# Fitting an antibody to a DUF2188 domain-containing protein

This site on a DUF2188 domain-containing protein mixes nonpolar side chains with exposed backbone and charges of both signs. A binder has to cover the greasy parts without leaving polar groups cut off from water and short of partners.

Target sequence: MSIFATITDLSSGEVIERLGPFESATEGRTACAKAAGAVLMWQRAGYSWEAKEGGRVYQVPRDTVLEPEQE

Starting antibody Fv: VH: QVQLQQSGAEVKKPGESLKISCKGSGYSFTSYFIGWVRQMPGKGLEWMGIIYPRSSETRYSPSFQGQVTISADKSISTAYMQWSSLKASDTAMYYCARQGEFGLPSRSSDDDDGGIIWGQGTMVTVSS VL: DIQMTQSPSTLSASVGDRVTITCRASQSIDIDLAWYQQKPGKAPKLLIYQASILQSGVPSRFSGSESGTEFTLTISSLQPDDFATYYCQQLYDFPFTFGQGTKLEIK

Structure prediction before any mutation:
């Protein structure tokens, strides 16, 4: 599958780890919460889900990024 | 046992302030979200907002943004909802609910199981 | 915001019937959907999470399924205790919206 989660160190901006592949953004976000050992409060950040916890940034591509907005 | 105990029923007049509480017990309070849900008499459930007590970060439904304030005091495992000036249309039952992400039972390293757990509700009546 | 359209608004059925209640999401929500039962004067009770997983202590006559953005709660053999209002809630993205509710009336 094509979705990978990215874990970044907040202070340095360095990628610590990539998780995947996942079939959905929900799988990716679930894996990030497990890696963090905490629930994560996600927000939309452009084409990704983003959450910050424990000095790290978790990012997962959104499922619906490639679909047009409904009018 | 996992419980959310909400403060007692309130009878208020328009223009008064109010702060209601939701005390969590039997689990790690900072490991889960606390959400708030309104139910107007005879109506359905409306999601109002959520707080993560660990960070104090909140999210509000657009319908309630600026209308209420959600907060928590993690030293006493308690979440709050407050109004600065009540309206008659605020008459409703207010529930708090503990939840993890996506309705999962738990996502913390201290898994204590139990999906979404609801408080018993606080009835707020605002009338002149 | 993700809208959850629940149908029917009211459903009348007899003890022993198979009952189906549907929620449709306005966009993909993966499987991030919960079903609740609420009786008058009581807090909602979680029945099903992640679209299809039965909460501990919930009778096995309750089941959930999904196809795309359509989610279904099924009661395989309706019992008198099942008289209640049922709600779906999406838990995919803030705000975590509810369906309008389905009042299940037993004939």
């Amino acid at each position: 599958m094509s979705i990978f989660a990215t874990i970044t160190d907040l202070s340095s901006g360095e990628v610590i780890e990539r998780l995947g592949p996942f079939e959905s953004a929900t799988e990716g976000r679930t894996a990030c919460a497990k890696a963090a050992g905490a629930v994560l409060m996600w927000q939309r950040a452009g084409y990704s889900w983003e959450a910050k916890e424990g000095g790290r940034v978790y990012q997962v591509p959104r499922d619906t990024v490639l679909e047009p907005e409904q009018e | 046992q996992v419980q959310l105990q909400q403060s007692g029923a309130e009878v208020k007049k328009p223009g008064e302030s109010l702060k209601i509480s939701c005390k969590g017990s039997g689990y790690s309070f900072t490991s889960y979200f606390i959400g708030w849900v309104r139910q107007m008499p005879g109506k359905g459930l409306e999601w109002m907002g959520i707080i993560y007590p660990r960070s104090s970060e909140t999210r509000y439904s657009p319908s309630f943004q600026g209308q209420v304030t959600i907060s928590a005091d993690k030293s006493i495992s308690t979440a709050y909802m407050q109004w600065s000036s009540l309206k008659a249309s605020d008459t409703a039952m207010y529930y708090c609910a503990r939840q993890g992400e996506f309705g999962l039972p738990s996502r913390s390293s201290d898994d204590d199981d139990g999906g979404i757990i609801w408080g018993q509700g606080t009835m707020v009546t605002v009338s002149s | 915001d993700i809208q959850m359209t629940q149908s029917p608004s009211t459903l009348s059925a007899s003890v022993g019937d198979r009952v189906t209640i549907t929620c449709r999401a306005s966009q993909s929500i993966d499987i991030d959907l919960a079903w609740y039962q609420q009786k008058p004067g009581k807090a909602p009770k979680l029945l099903i999470y992640q679209a299809s997983i039965l909460q501990s202590g919930v009778p096995s006559r309750f089941s959930g399924s999904e196809s795309g953005t359509e989610f279904t709660l099924t009661i395989s053999s309706l019992q008198p205790d099942d008289f209640a209002t049922y709600y779906c809630q999406q838990l995919y993205d803030f705000p975590f919206t509810f369906g309008q509710g389905t009042k299940l009336e037993i004939k």

All structures and outcomes here are computed predictions, and no binding has been measured. Binder residues are marked HC (heavy chain) or LC (light chain) and numbered sequentially along each chain. Each trial is compared with the incumbent, the best design so far, and its substitutions carry forward only if it takes that place.

## The light-chain loops and their heavy-chain neighbours

Trial 1. What does Y to M at LC position 92 do?

Result: Predicted affinity is about the same, and the starting design stays the incumbent. Methionine keeps the backbone hydrogen bond to target R29 and the packing against target W49. It gives up the tyrosine's hydrogen bond to target D63, which therefore seems dispensable.

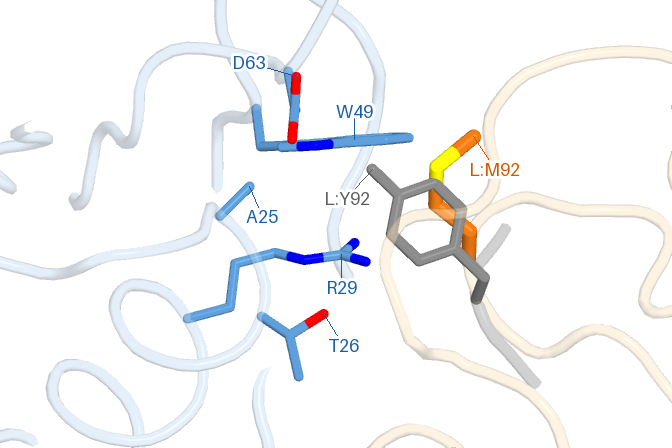
Y to M at LC position 92, with the old side chain in gray, the new one in orange and target R29, W49 and D63 in blue. These views use one predicted model apiece and draw its polar contacts as dashes; a bond that most other predictions lack is treated as absent in the text.

Trial 2. What about S to N at HC position 108 with D to T at LC position 30?

Result: The variant is a poorer predicted binder. LC D30 hydrogen-bonds to target S24 and T26. Threonine keeps only the bond to T26, although it removes a negative charge near target D63. HC N108 grazes the target where serine makes no lasting contact. The lost bond may matter, but neither substitution is tested alone.

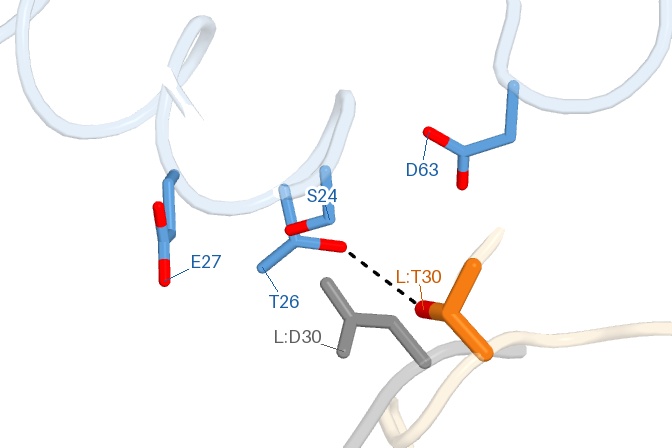
D to T at LC position 30, beside target S24, T26 and D63.

Trial 3. How do Y to W at HC position 52, F to E at HC position 102 and D to T at LC position 30 fare?

Result: Predicted affinity is far lower. The variant cannot be placed reliably, so its contacts are unknown. In the incumbent, HC Y52 meets target V39, HC F102 lies against target T26 and R29, and LC D30 bonds to target S24 and T26. Disturbing these separate patches together may be too much.

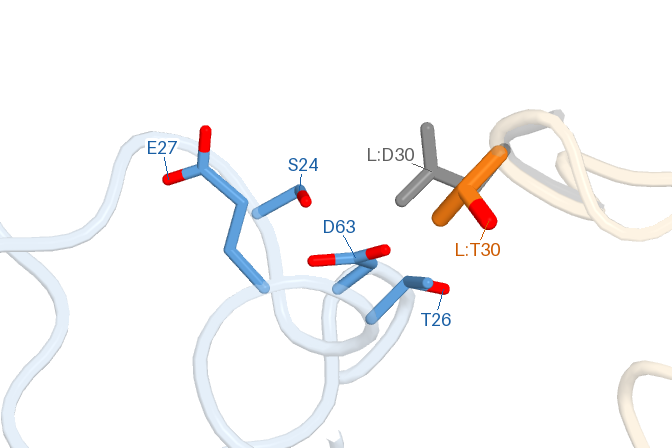
D to T at LC position 30, overlaid on the earlier design's pose near target S24, T26 and D63.

Trial 4. What follows from I to V at HC position 51 and Y to R at LC position 92?

Result: The modelled interface deteriorates sharply. LC R92 keeps the backbone bond and the packing on target W49, and forms a salt bridge with target D63. It also brings positive charge close to target R29, which may outweigh that bridge. HC V51 loses only a faint contact with target M41, though it could share the blame.

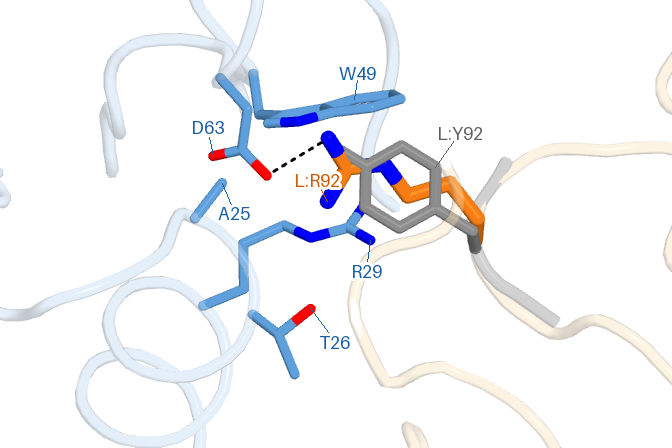
Y to R at LC position 92, among target R29, W49 and D63.

## Around the target's V39 loop

Trial 5. What happens with Y to F at HC position 52?

Result: The design is predicted to bind more tightly and becomes the incumbent. Tyrosine packs against target V39 and hydrogen-bonds to its backbone, whereas phenylalanine drops the bond and rests on target A38, V39 and E53. HC S31 gains a bond to the backbone of target G37, and HC I50 reaches target M41. Removing the hydroxyl seems to let the surfaces settle together more fully.

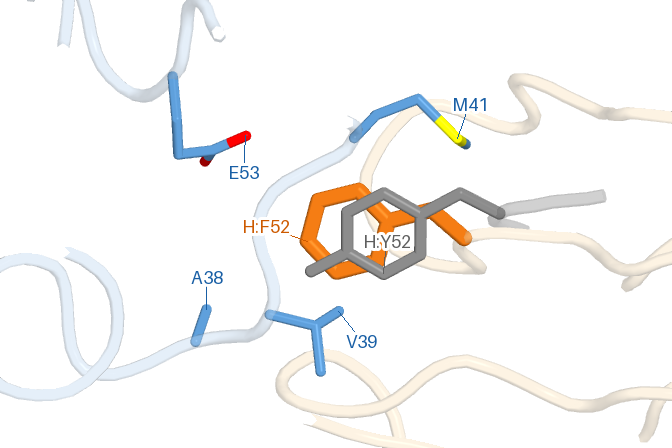
Y to F at HC position 52, beside target A38, V39 and E53.

Trial 6. What comes of F to Y at HC position 52, E to K at HC position 57 and F to Y at HC position 102?

Result: This is a much poorer predicted binder. HC Y52 returns to its old contacts, and the recent gains at HC S31 and I50 vanish, as does the bond from HC E101 to the backbone of target L40. HC K57 still lies against target M41, while HC Y102 has no stable contact. Reversing trial 5 probably explains part of the loss.

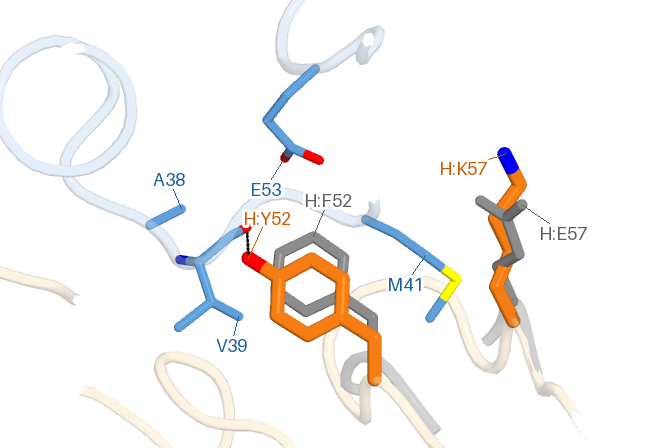
F to Y at HC position 52 and E to K at HC position 57, near target V39, M41 and E53.

Trial 7. What is the effect of L to Y at HC position 104?

Result: Predicted affinity hardly moves, so the leucine stays. It has no persistent contact in the incumbent, and tyrosine only brushes target T30 and K34, apparently burying too little surface to matter.

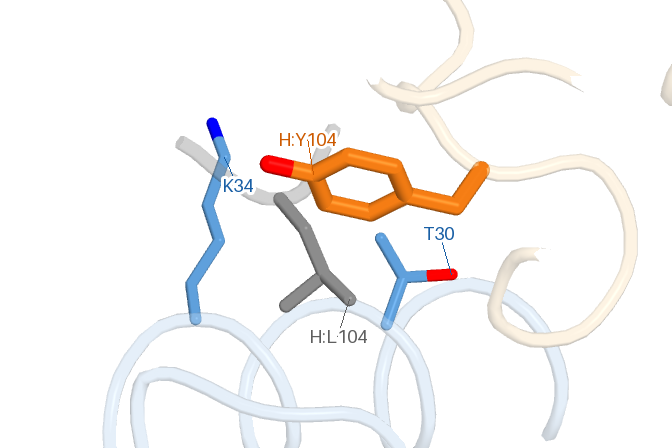
L to Y at HC position 104 near target T30 and K34, with the old binder overlaid on the new pose.

Trial 8. How about Y to K at HC position 32, G to E at HC position 100 and Y to F at LC position 92?

Result: The variant is predicted to bind more weakly. Both HC positions only skim target V39, before and after, but HC S31 loses its bond to target G37 and HC F52 leaves target A38. LC F92 cannot bond to target D63. Since trial 1 tolerates that loss, the new HC charges are the likelier cause.

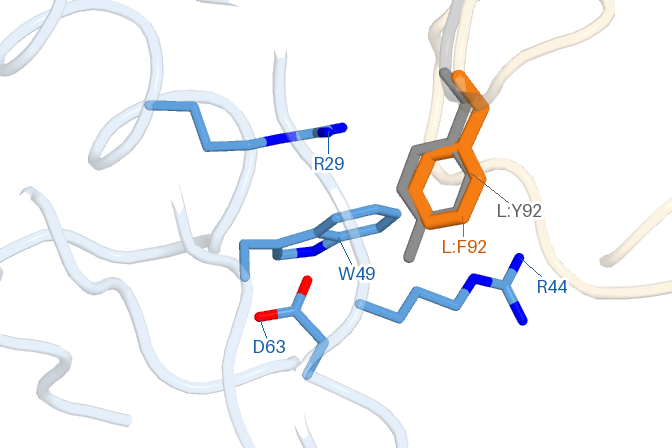
Y to F at LC position 92, among target R29, W49 and D63.

Trial 9. What do S to E at HC position 31 and D to N at LC position 30 do?

Result: Predicted affinity falls steeply. HC S31 sits against target A38 and bonds to the backbone of target G37 and V39. Glutamate, perhaps too bulky here, keeps only a glancing contact, and HC F52 loses packing too. LC N30 bonds to target T26 and D63 but no longer to target S24. Either substitution could contribute.

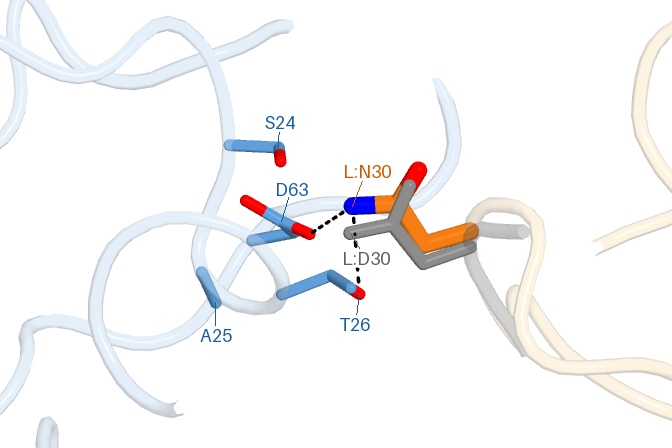
D to N at LC position 30, beside target S24, T26 and D63.

Trial 10. What happens with F to K at HC position 52 and F to L at HC position 102?

Result: The modelled interface improves, and both substitutions carry forward. Lysine has a long hydrocarbon stem and a charged tip. HC K52 packs against target V39 and M41, bonds to the V39 backbone, and forms a salt bridge with target E53, which phenylalanine can only lean on. HC L102 rests on target T26 and R29, where the incumbent's ring just grazes target T30. These gains seem to outweigh the bonds lost at HC S31, though the credit cannot be divided.

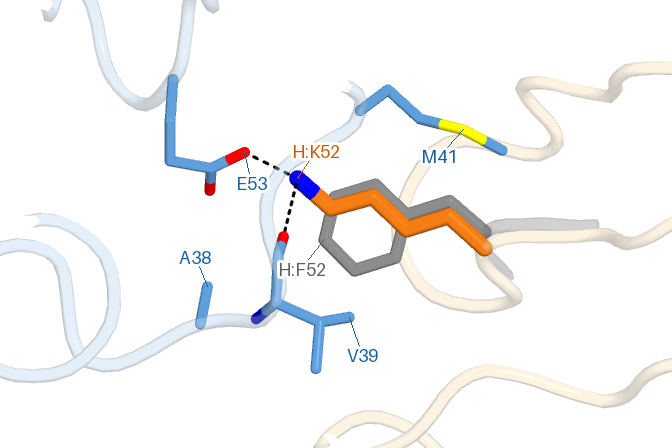
F to K at HC position 52, beside target V39, M41 and E53.

## The target's helix and adjoining loop

Trial 11. How do F to L at HC position 33, L to Y at HC position 104 and D to N at LC position 30 fare?

Result: The design is predicted to bind far more weakly. HC F33 spans target V39, L40 and M41, while the smaller leucine reaches only V39. HC position 104 shifts from target T30 to T26, LC N30 again loses target S24, and HC E101 loses its bond to target W42. Reduced cover of the nonpolar loop is one plausible cause.

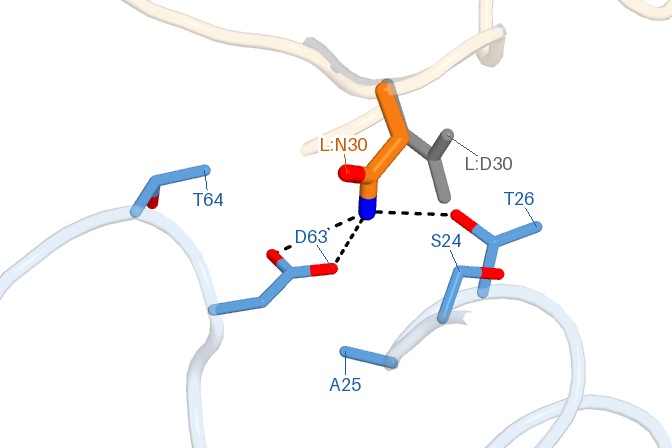
D to N at LC position 30, near target S24, T26 and D63.

Trial 12. What about F to L at HC position 33, E to I at HC position 57 and D to F at LC position 32?

Result: Predicted affinity is much lower. No dependable arrangement of the complex emerges, so only the old contacts offer clues. The substitutions remove the HC F33 ring, alter a neighbour of target M41, and discard the LC D32 carboxylate that bonds to target T26 and pairs with target R29.

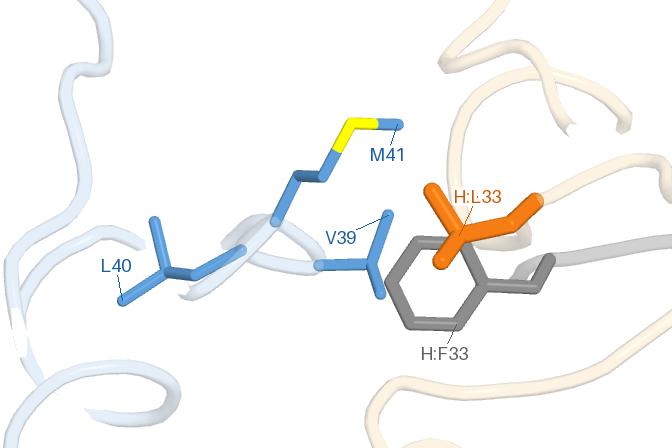
F to L at HC position 33, beside target V39, L40 and M41.

Trial 13. What follows from S to P at HC position 106, D to E at LC position 32 and F to N at LC position 94?

Result: This better predicted binder becomes the incumbent. HC P106 covers target A33, G37 and A38, where serine makes no lasting contact. HC S31 regains its bonds, while HC K52 loses its bond to target V39. LC E32 keeps target T26 but not the salt bridge to target R29, and LC N94 gives up target M41. Proline's new packing is a plausible source of the gain, but it is not isolated.

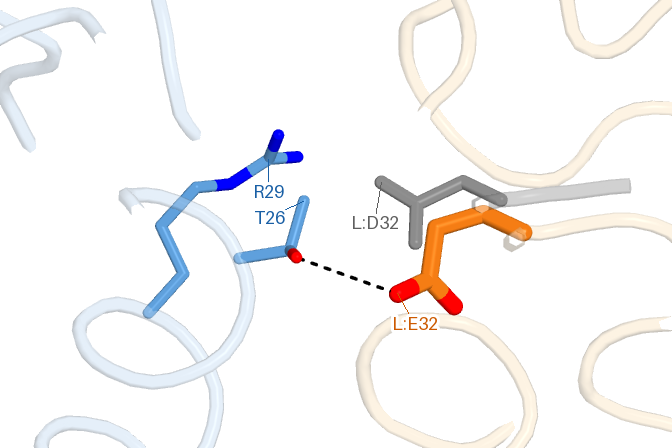
D to E at LC position 32, beside target T26 and R29.

Trial 14. What comes of R to K at HC position 54, P to M at HC position 105 and P to R at HC position 106?

Result: The modelled interface deteriorates greatly. HC K54 preserves the salt bridge with target E53, but neither HC M105 nor HC R106 holds a contact, and HC S31 loses its bonds again. Proline restricts the backbone, so replacing both may unsettle this binder loop as well as removing packing.

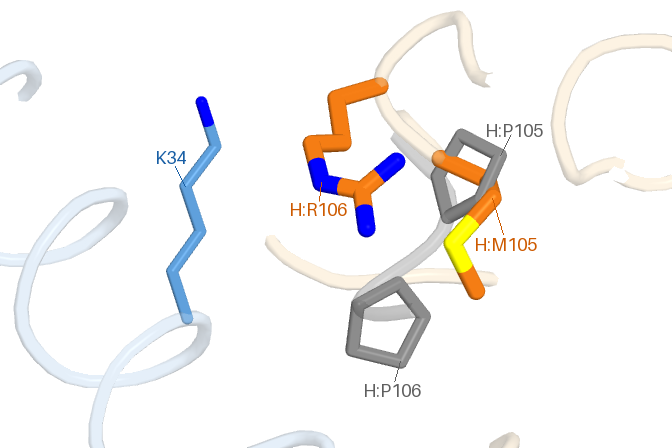
P to M at HC position 105 and P to R at HC position 106 near target K34, with the old binder overlaid on the new pose.

Trial 15. What does P to V at HC position 106 do?

Result: Predicted binding is essentially unchanged, and proline stays. Valine still covers target A33 and A38, though not G37, suggesting that a compact nonpolar side chain suffices without proline's ring.

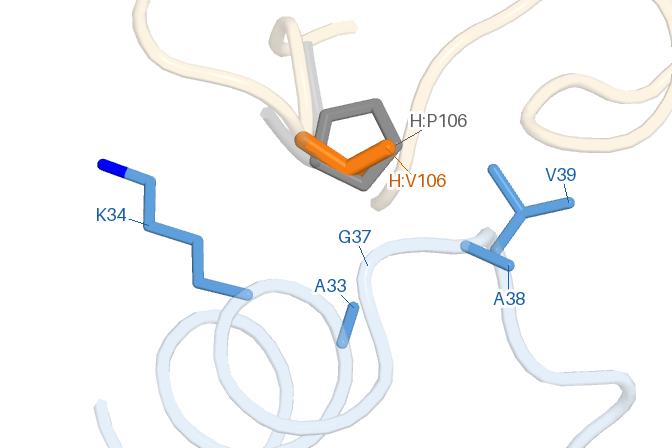
P to V at HC position 106, beside target A33, G37 and A38.

## The interface as a whole

The best design comes from trial 13 and is a far better predicted binder than the start. It differs by HC K52, L102 and P106 and by LC E32 and N94.

Final design: VH: QVQLQQSGAEVKKPGESLKISCKGSGYSFTSYFIGWVRQMPGKGLEWMGIIKPRSSETRYSPSFQGQVTISADKSISTAYMQWSSLKASDTAMYYCARQGELGLPPRSSDDDDGGIIWGQGTMVTVSS VL: DIQMTQSPSTLSASVGDRVTITCRASQSIDIELAWYQQKPGKAPKLLIYQASILQSGVPSRFSGSESGTEFTLTISSLQPDDFATYYCQQLYDNPFTFGQGTKLEIK

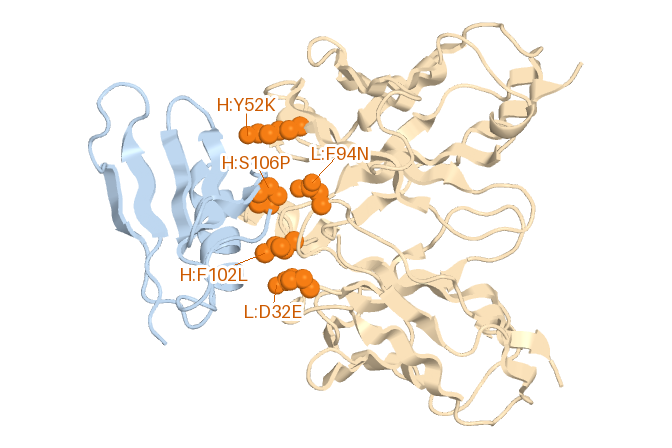
The final complex, with the target pale blue, the binder pale orange and side chains that differ from the start as orange spheres.

What does this target want from a binder?

The predictions favor nonpolar cover of target V39, L40 and M41, supplied by the HC F33 ring, with a small HC S31 and an acidic HC E101 bonding to that loop's backbone. At HC position 52 they prefer phenylalanine to tyrosine, and lysine does better still when paired with HC L102, joining HC R54 opposite target E53. HC position 106 suits proline or valine. Acidic LC residues 30 and 32 bond to target T26, LC D93 pairs with target R44, and tyrosine or methionine at LC position 92 covers target W49.

The warnings are less certain, because they all come from combined substitutions. The predictions disfavor shrinking HC F33, replacing LC D30, putting arginine at LC position 92, and placing long charged side chains at HC positions 31 and 106, where compact ones fit against the target.